Nanobody variants against holo-[acyl-carrier-protein] synthase

The target is holo-[acyl-carrier-protein] synthase from Synergistota: MIIGVGVDMCSIARMRGKIGVPGFLERVFVEEELEYAMGRHDPAQSLAASFAAREAVAKAFGIGLARMGFKGAWVRRTSSGPVVCLDDKMVKYGEGIGLRSVHLSITHEGGMALAFVVLEGDG

The starting nanobody, numbered sequentially along its chain: EVQLVESGGGLVQPGGSLTLSCAASGFTFSNYFMAWYRQAPGKKRELVAFITKSGKTSYMDSVKGRFTISRDNAKNSVYLQMNSLRAEDTAVYYCAAYNTDSPKGSWGQGTLVTVSS

The two are predicted to dock like this:
């Protein structure tokens, strides 16, 4: 059953400006996200999607990004597409609410990255 | 303590070239992502070039094809080769080091590049 849904958008241009802020990249993103994004033609596009996904995950869990933390969830790019990874704290929280699967879809349009997250579980 | 020291700045004519160097100490250099930022008077600091631990590189659009970032892990150094310099490249250039496991970013005092005819 669906136990949570979240959606968020992130401006690619605003993310491009944030990349220039000292400390921002390492505070927000995990190593695998930076390795992936900085190998792409436009890193800001990939990073905006990763940021939107964090917000979407936090919304789907019904908590704020401050409680989840920037590194409580991240995006892993696989040959089959992007997936959500959770830190140990968020895995444990998910178990407490019956979480079985986290589904993620990402799209880019009109200078925006959009992330849509569905929490599926036994509830 | 992370220390970053930039050098190689100076006055150059449009179309000229410069190589910036950044010497790093106080950390395991090969574990850090390295970057060059610049700040023109009255402007926000902006990312110019980025190099990952594995050597992947990324550049801002206005410098692509003209600037090359590289690193030498044996010398704990990162470089910025700047070719075909333009007046708009005039700025203080800063070296920066990033490690996502220790999110306390570091950058040096900067080196001034002036492109003027």
């Amino acid at each position: 059953m669906i136990i949570g849904v979240g959606v968020d958008m992130c401006s690619i241009a605003r993310m491009r400006g944030k990349i220039g802020v000292p400390g921002f990249l390492e505070r927000v993103f995990v190593e695998e996200e930076l390795e992936y994004a900085m190998g792409r033609h436009d890193p800001a596009q990939s990073l905006a999607a990763s940021f939107a996904a964090r917000e979407a995950v936090a919304k789907a869990f019904g908590i704020g990004l401050a409680r989840m933390g920037f590194k409580g969830a991240w995006v892993r790019r696989t040959s089959s597409g992007p997936v959500v990874c959770l830190d140990d704290k968020m895995v444990k929280y998910g178990e407490g609410i019956g979480l079985r699967s986290v589904h993620l879809s990402i799209t880019h349009e009109g200078g925006m990255a959009l992330a849509f997250v569905v929490l599926e579980g036994d509830g | 303590e992370v220390q970053l020291v930039e050098s190689g700045g100076g006055l150059v004519q449009p179309g000229g070239s410069l190589t910036l160097s950044c010497a790093a100490s106080g950390f395991t250099f090969s574990n850090y992502f390295m970057a060059w930022y610049r700040q023109a008077p009255g402007k926000k600091r902006e990312l110019v070039a980025f190099i990952t631990k594995s050597g992947k590189t990324s550049y801002m659009d206005s410098v692509k094809g003209r600037f090359t970032i590289s690193r030498d892990n044996a010398k704990n150094s990162v470089y910025l080769q700047m070719n075909s310099l333009r007046a708009e490249d005039t700025a203080v250039y800063y070296c920066a080091a990033y490690n996502t496991d220790s999110p306390k970013g570091s950058w040096g005092q900067g080196t001034l590049v002036t492109v003027s005819s």

Every structure and binding outcome here is predicted, and none is measured.

1. The first mutant changes the binder's Lys56 to Val and Thr57 to Trp in CDR2, and Asn99 to Arg in CDR3. Lys56 hydrogen-bonds to the backbone of target Glu35 and rests against Gly39, while the other two graze target Met38 and Glu26, respectively. In the prediction, these replacements render the binder far less sticky. No reliable binding pose emerges, so the cause is unclear, and the starting sequence remains the working design.

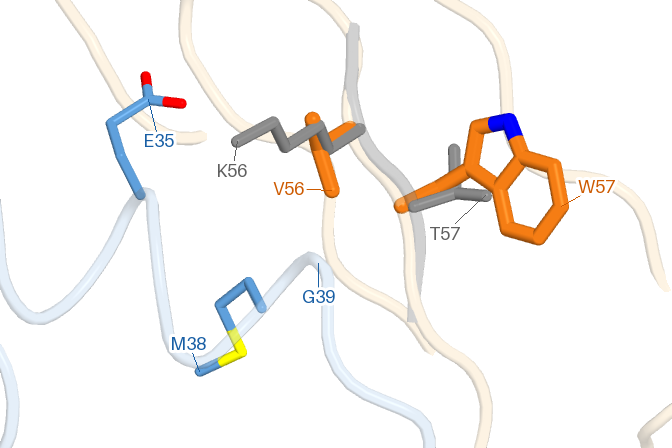
Lys56 to Val and Thr57 to Trp, overlaid on the earlier pose near target Glu35, Met38 and Gly39, with old side chains gray, new ones orange and target residues blue. The close-ups each come from a single predicted structure, whose polar contacts are dashed; some don't hold up in repeat predictions, and the text doesn't count them.

2. Phe50 to Leu alters a CDR2 residue whose ring lies against the target's hydrophobic Leu25 and Met38. The mutation severely compromises predicted affinity, and the binder can no longer be placed with confidence. Leucine is also hydrophobic, so that property alone seems insufficient here. The ring's reach or flat shape may matter in these surroundings.

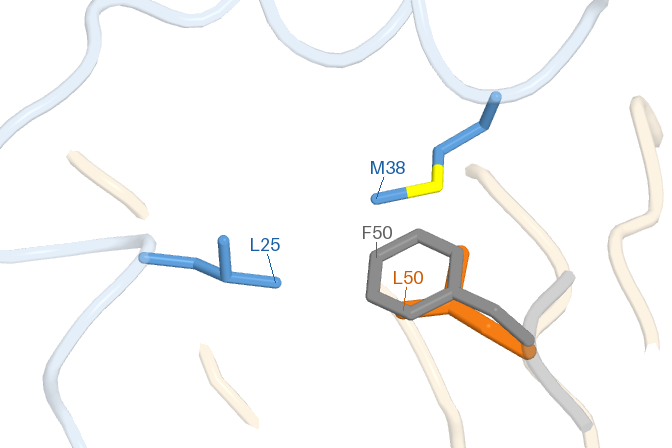
Phe50 to Leu, beside target Leu25 and Met38.

3. Phe50 to Ile comes with two CDR3 replacements, Thr100 to His and Pro103 to Lys. Phe50 meets target Leu25 and Met38, both CDR3 residues touch target Glu26, and the backbone of Thr100 hydrogen-bonds to target Lys71. This variant is predicted to be a much weaker binder than the working design. It has no dependable pose, though losing the ring at position 50 is a plausible contributor.

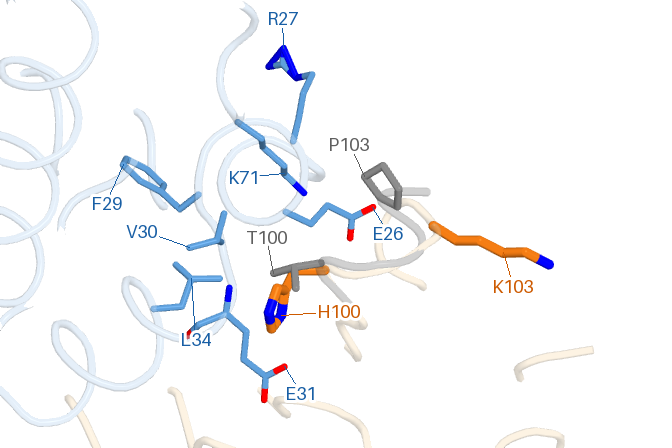
Thr100 to His and Pro103 to Lys, with target residues including Glu26, Arg27 and Lys71.

4. This mutant changes Phe33 to Tyr in CDR1, and Thr52 to Ser and Lys53 to Arg in CDR2. All three face one target helix, where Phe33 covers Glu31, Leu34 and Glu35. Thr52 hydrogen-bonds to target Glu35 and touches Met38, and Lys53 forms a salt bridge with target Glu31. The complex is expected to hold together far less tightly than the working design's. Its geometry is uncertain, but the result suggests that even chemically conservative replacements can upset the fit along this helix.

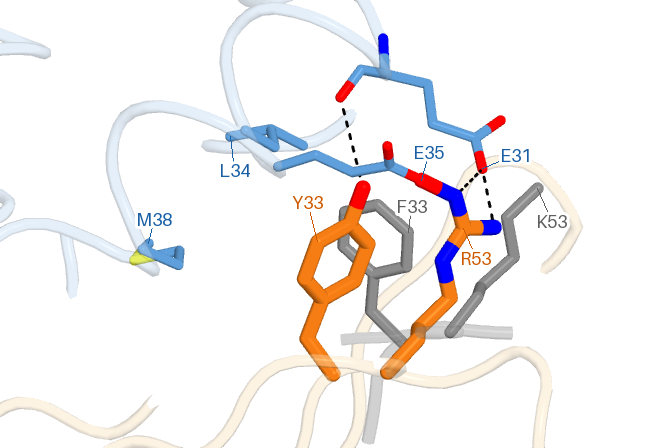
Phe33 to Tyr and Lys53 to Arg, facing target Glu31, Leu34, Glu35 and Met38.

5. Tyr98 to Ile replaces a CDR3 ring that leans on target Glu26. In the model, this renders the binder much stickier, and the mutant becomes the working design. Ile98 still touches Glu26, and the gains appear nearby: the binder's Thr100 now reaches target Val30 and Leu34 and hydrogen-bonds to the backbone of Glu31, although Thr52 loses touch with target Met38. The smaller, branched side chain probably lets CDR3 settle closer to the target.

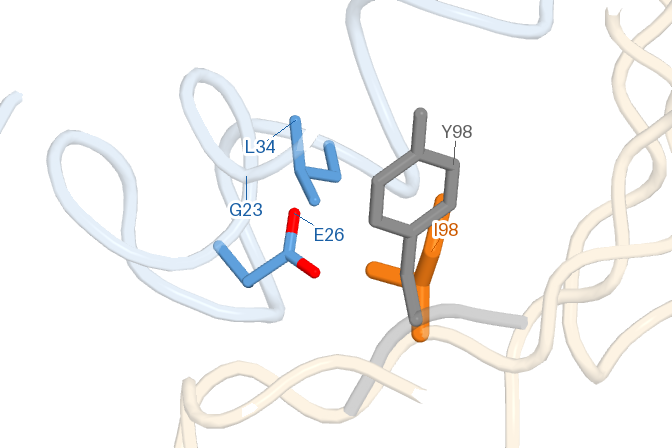
Tyr98 to Ile, near target Gly23, Glu26 and Leu34.

6. Next come Thr57 to Arg and Ser58 to Ile in CDR2, with Pro103 to Lys. Thr57 skims target Met38, Ser58 sits against it, and Pro103 contacts target Glu26 and Arg27. The mutations sharply compromise computed affinity and leave no trustworthy pose. A lysine near the target's positive Arg27 could be unfavorable, but its effect cannot be separated from the others.

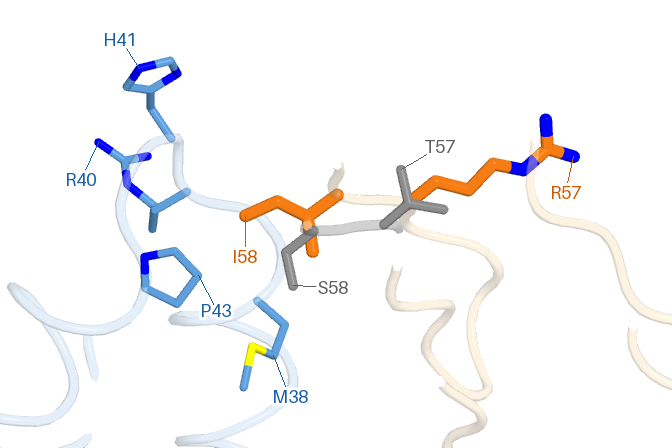
Ser58 to Ile and Thr57 to Arg, beside target Met38, Arg40, His41 and Pro43.

7. This mutant combines Phe33 to Asn, Thr100 to Ser and, in CDR3, Gly105 to Ala. Phe33 touches target Glu31 and Leu34, and Gly105 brushes target Glu26. Thr100 sits among target Glu26, Val30, Glu31 and Leu34, with hydrogen bonds to Glu31 and Lys71. The variant is a stronger predicted binder, and all three replacements carry forward. Asn33 hydrogen-bonds to target Glu31, Ser100 adds a bond to the backbone of target Phe29, and Lys56 gains a salt bridge with target Glu35. Ala105 makes no lasting contact. Better polar pairing may explain the gain, though no one replacement can claim it.

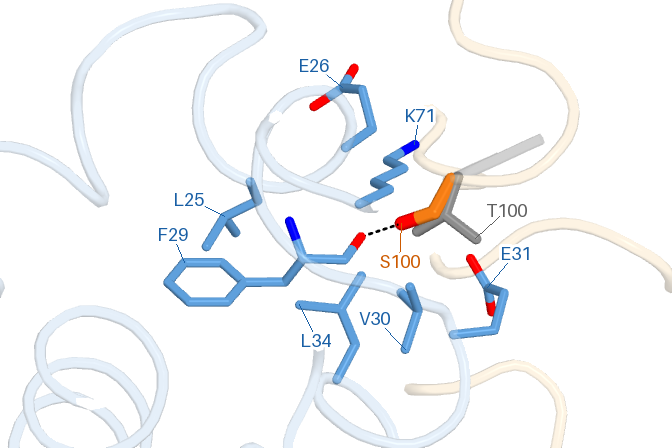
Thr100 to Ser, among target residues including Glu26, Phe29, Val30, Glu31 and Lys71.

8. Lys56 to Tyr is joined by Asn99 to Lys and Lys104 to His in CDR3. Lys56 pairs with target Glu35 and touches Gly39, both CDR3 residues graze target Glu26, and Asn99 also grazes target Glu31. The modelled complex binds far less tightly than the working design's, with no clear pose. Tyrosine cannot supply the positive charge that pairs with Glu35, which may be part of the cost.

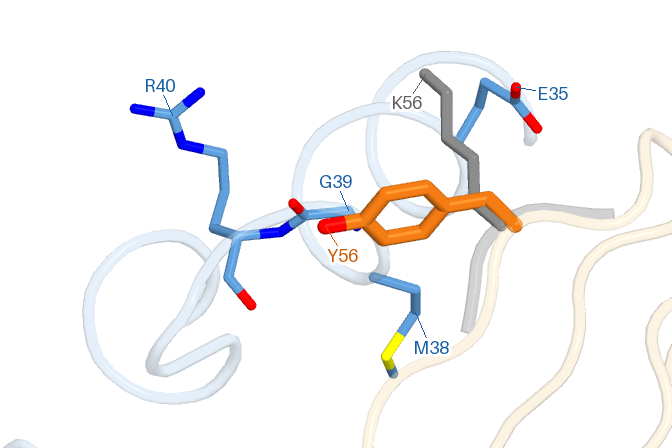
Lys56 to Tyr, overlaid on the earlier pose near target Glu35, Met38, Gly39 and Arg40.

9. Here the replacements are Lys56 to His, Thr57 to Trp and, in CDR3, Asp101 to Arg. Lys56 holds the salt bridge to target Glu35, while Thr57 and Asp101 only just reach target Met38 and Glu31, respectively. Together they are predicted to render the binder far less sticky. Without a credible pose, the reason is a guess: mostly uncharged histidine is a poor stand-in for lysine, and the two bulky additions may not fit.

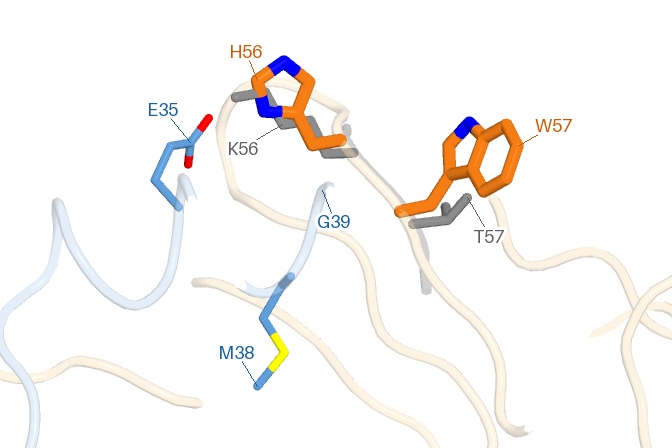
Lys56 to His and Thr57 to Trp, beside target Glu35, Met38 and Gly39.

10. Ser100 to Tyr is made alone. The serine nestles against target Glu26, Val30 and Glu31 and hydrogen-bonds to Phe29, Glu31 and Lys71. The mutation greatly compromises predicted affinity. Tyr100 touches target Glu31 and Leu34 and keeps its backbone bond to Lys71, but the other two bonds vanish. The binder also loses Asn33's bond to target Glu31 and Pro103's contact with target Glu26. Tyrosine apparently disturbs this polar network without enough packing in return.

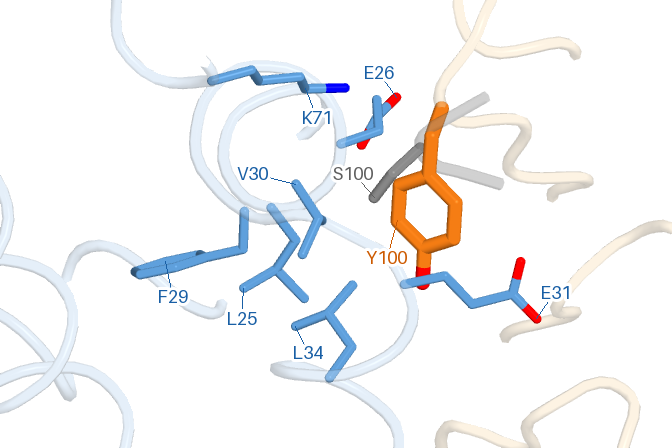
Ser100 to Tyr, with target residues including Glu26, Phe29, Glu31, Leu34 and Lys71.

11. This mutant changes Phe50 to Val, Thr57 to Met and Ser100 to Phe. Phe50 lies on target Leu25 and Met38, Thr57 skims that methionine, and Ser100 bonds to target Phe29, Glu31 and Lys71. In predicted binding, the variant is about the same as the working design, which stays in place. Val50 keeps only target Met38, and Met57 remains peripheral. Phe100 gives up the hydrogen bonds but spreads across target Glu26, Phe29, Val30, Glu31 and Leu34, while the binder's framework Leu47 gains a backbone bond with target Gly20. Gains and losses may cancel, so position 50 can do without a ring, and position 100 can accept one, in suitable company.

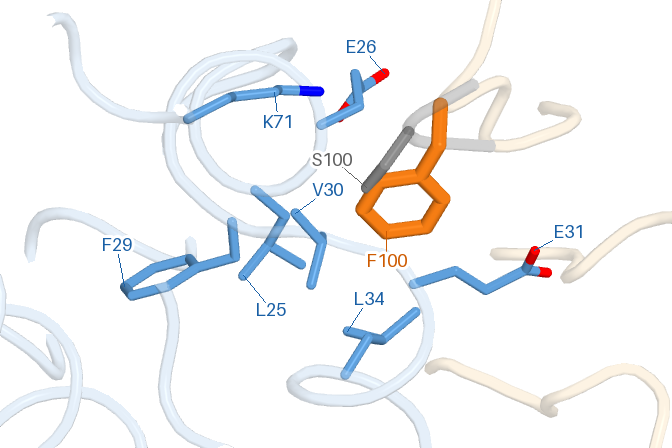
Ser100 to Phe, with target residues including Glu26, Phe29, Val30, Glu31 and Leu34.

12. Three CDR3 neighbors change together: Asn99 to Ser, Ser100 to Val and Asp101 to Ser. The outer two graze the target's glutamates, while Ser100 bonds to target Phe29, Glu31 and Lys71. The complex is computed to bind much less tightly than the working design's. Val100 touches target Val30, Glu31 and Leu34 but keeps only the hydrogen bond to Lys71, and the new serines make little contact. Lys53 also loses its salt bridge to target Glu31. These polar losses probably outweigh a new backbone bond from Ala105 to target Glu26.

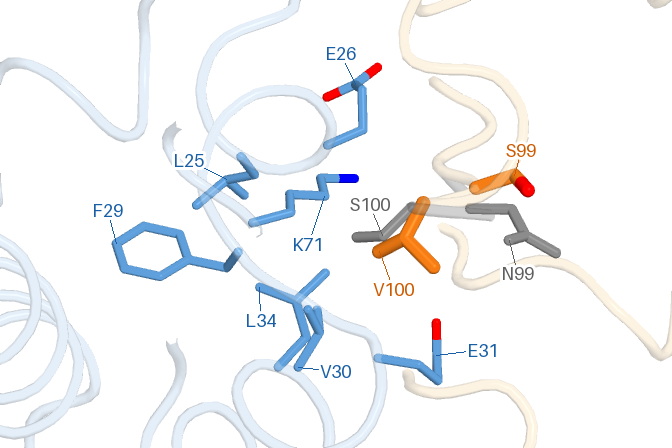
Ser100 to Val and Asn99 to Ser, near target residues including Glu26, Val30, Glu31 and Lys71.

13. Ala97 to Val, Ser100 to Tyr and Asp101 to Tyr all enlarge CDR3 side chains. Ala97 and Asp101 lightly touch target Glu26 and Glu31, respectively, and Ser100 sits against both glutamates. The replacements render the modelled binder far less sticky, with no settled pose. Tyr100 is costly by itself in the tenth mutant, making it a likely contributor here.

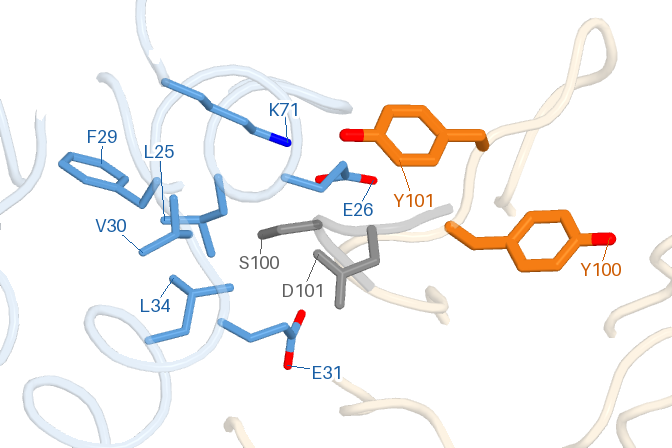
Ser100 to Tyr and Asp101 to Tyr, overlaid on the earlier pose near target Glu26, Phe29, Glu31 and Lys71.

14. Asn33 to Phe comes with Lys53 to Arg and Thr57 to Ala. Asn33 and Lys53 both engage target Glu31, by a hydrogen bond and a salt bridge, while Thr57 brushes target Met38. The mutations heavily compromise expected affinity, and the new contacts cannot be assigned. Arg53 also appears in the fourth mutant, hinting that shape matters there as well as charge, but it is never tested alone.

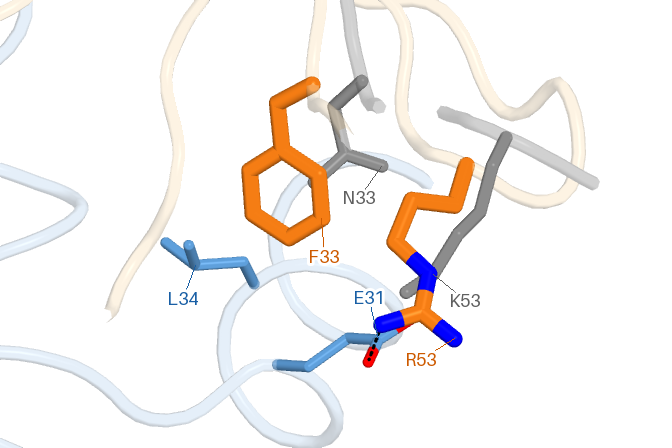
Asn33 to Phe and Lys53 to Arg, facing target Glu31 and Leu34.

15. This mutant changes Phe50 to Trp, Ser58 to Ile and Lys104 to Tyr. Phe50 contacts target Leu25 and Met38, Ser58 contacts target Met38 and Pro43, and Lys104 skims target Glu26. The variant is predicted to be a far weaker binder than the working design. Trp50 keeps the same partners, Ile58 adds target Ile19, and Tyr104 finds no steady partner. However, Lys56 loses its salt bridge to target Glu35, and framework Lys64 loses its bond to the backbone of target His41. The added bulk may push these polar pairs apart.

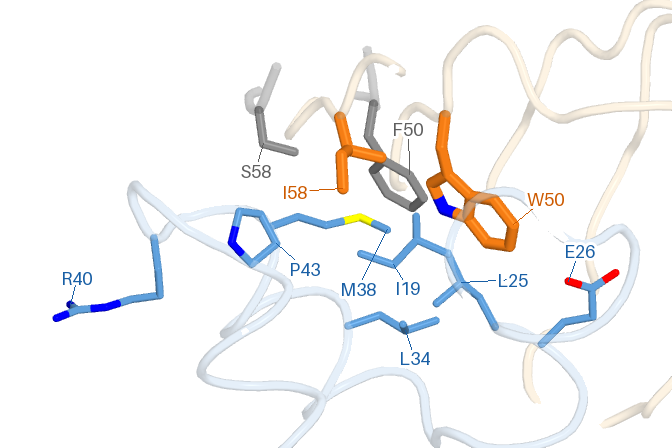
Phe50 to Trp and Ser58 to Ile, with target residues including Ile19, Leu25, Met38 and Pro43.

16. Asn33 to Phe is now combined with Thr52 to Ser and Ile98 to Asn. Asn33 bonds to target Glu31, Thr52 bonds to and rests against target Glu35, and Ile98 touches target Glu26. The predicted complex binds much less tightly than the working design's and has no reliable geometry. A polar residue at position 98 may undo the benefit of isoleucine, though the other replacements could share the blame.

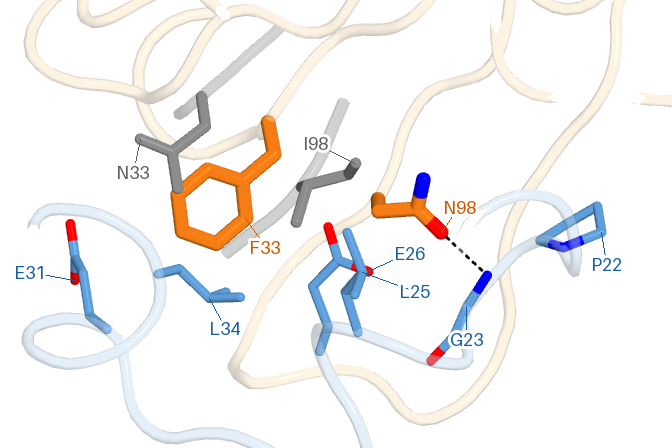
Ile98 to Asn and Asn33 to Phe, near target residues including Glu26, Glu31 and Leu34.

17. Asn33 to Phe is next combined with Asp101 to Ser and Pro103 to Asn. Asn33 bonds to target Glu31, Asp101 grazes the same residue, and Pro103 lies against target Glu26. In the prediction, these replacements render the binder stickier, and all three enter the working design. Phe33 again covers target Glu31, Leu34 and Glu35, Ser101 hydrogen-bonds to target Glu31, and Asn103 touches target Arg27 and bonds to Lys71. Framework Leu47 also gains a backbone bond with target Gly20. Trading a negative charge beside Glu31 for a hydrogen-bond donor plausibly helps, but both Ser101 and Phe33 also occur in mutants that fare badly, so the credit belongs to the combination.

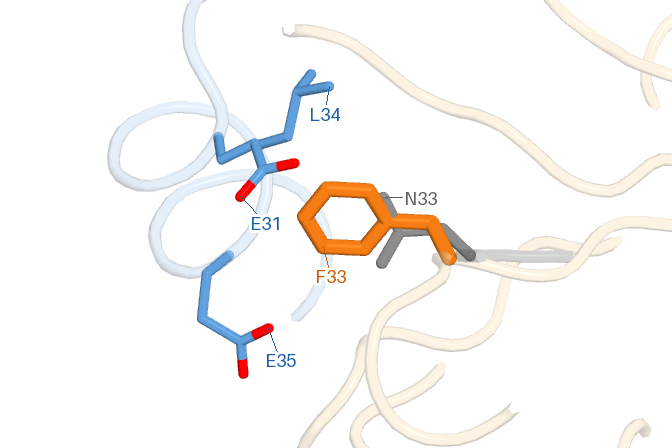
Asn33 to Phe, facing target Glu31, Leu34 and Glu35.

18. This mutant changes Phe33 to Asn, Ser54 to Arg in CDR2, and Ser101 to Arg. Phe33 lies along target Glu31, Leu34 and Glu35, Ser54 bonds to target Glu35 through both backbone and side chain, and Ser101 bonds to target Glu31. The mutations badly compromise computed affinity and leave the pose unresolved. Arginine complements glutamate in charge, but it may be too long for places where serine already reaches its partner.

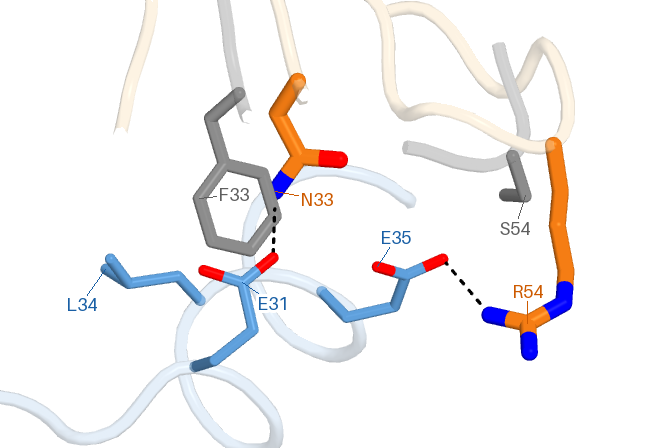
Phe33 to Asn and Ser54 to Arg, facing target Glu31, Leu34 and Glu35.

19. Phe50 to Ile is made alone, replacing the ring that meets target Leu25 and Met38. The variant is expected to be a much weaker binder than the working design. The pose shifts, and Ile50 lands on target Phe116. Ser58 loses its bond to the backbone of target Met38, and Ser100 and Ser101 lose contacts with target Glu31. As with leucine, the result suggests that the ring helps seat the binder when nothing else compensates.

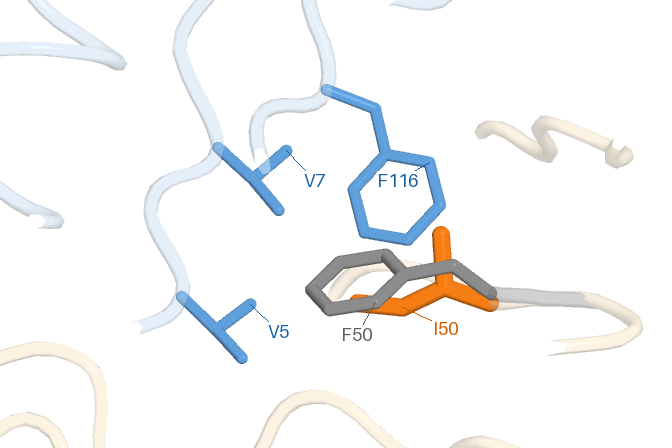
Phe50 to Ile, with the earlier binder overlaid on the new pose near target Val5, Val7 and Phe116.

The best design overall is the seventeenth mutant, which is predicted to bind far better than the start and has a confidently modelled interface. Its net replacements are Tyr98 to Ile, Thr100 to Ser, Asp101 to Ser, Pro103 to Asn and Gly105 to Ala, all in CDR3.

Its sequence is: EVQLVESGGGLVQPGGSLTLSCAASGFTFSNYFMAWYRQAPGKKRELVAFITKSGKTSYMDSVKGRFTISRDNAKNSVYLQMNSLRAEDTAVYYCAAINSSSNKASWGQGTLVTVSS

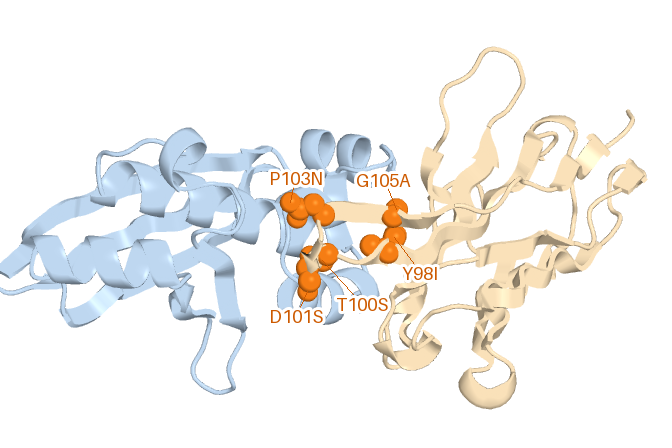
The whole final complex, with the target pale blue, the binder pale orange and the side chains that differ from the start as orange spheres.

Against this target, the predictions favor a binder that combines hydrophobic packing with closely fitted polar contacts. Phe50 covers target Leu25 and Met38, and Phe33 lies along target Glu31, Leu34 and Glu35, although asparagine can also serve at position 33. In CDR2, the small hydroxyl residues Thr52 and Ser54 bond to target Glu35, Ser58 bonds to the backbone of target Met38, and Lys53 pairs with target Glu31. The framework's Tyr37, Arg45, Leu47 and Trp107 meet the target around Ile19, Gly20 and Pro22, though none of them is varied.

In CDR3, the predictions favor isoleucine at position 98, the only gain traced to a single replacement. They also favor small, neutral hydrogen-bonding residues at positions 100, 101 and 103, which between them reach the target's Phe29 backbone, Glu31 and Lys71.

They argue against leucine or isoleucine at position 50 and tyrosine at position 100, although Val50 and Phe100 are tolerated together in one mutant. With less certainty, since these replacements always come in groups, they also argue against removing Lys56, enlarging Ser58 or introducing new lysines and arginines. Despite the glutamates at this site, the modelled interface seems to prefer short, well-placed hydrogen-bond donors to extra positive charge.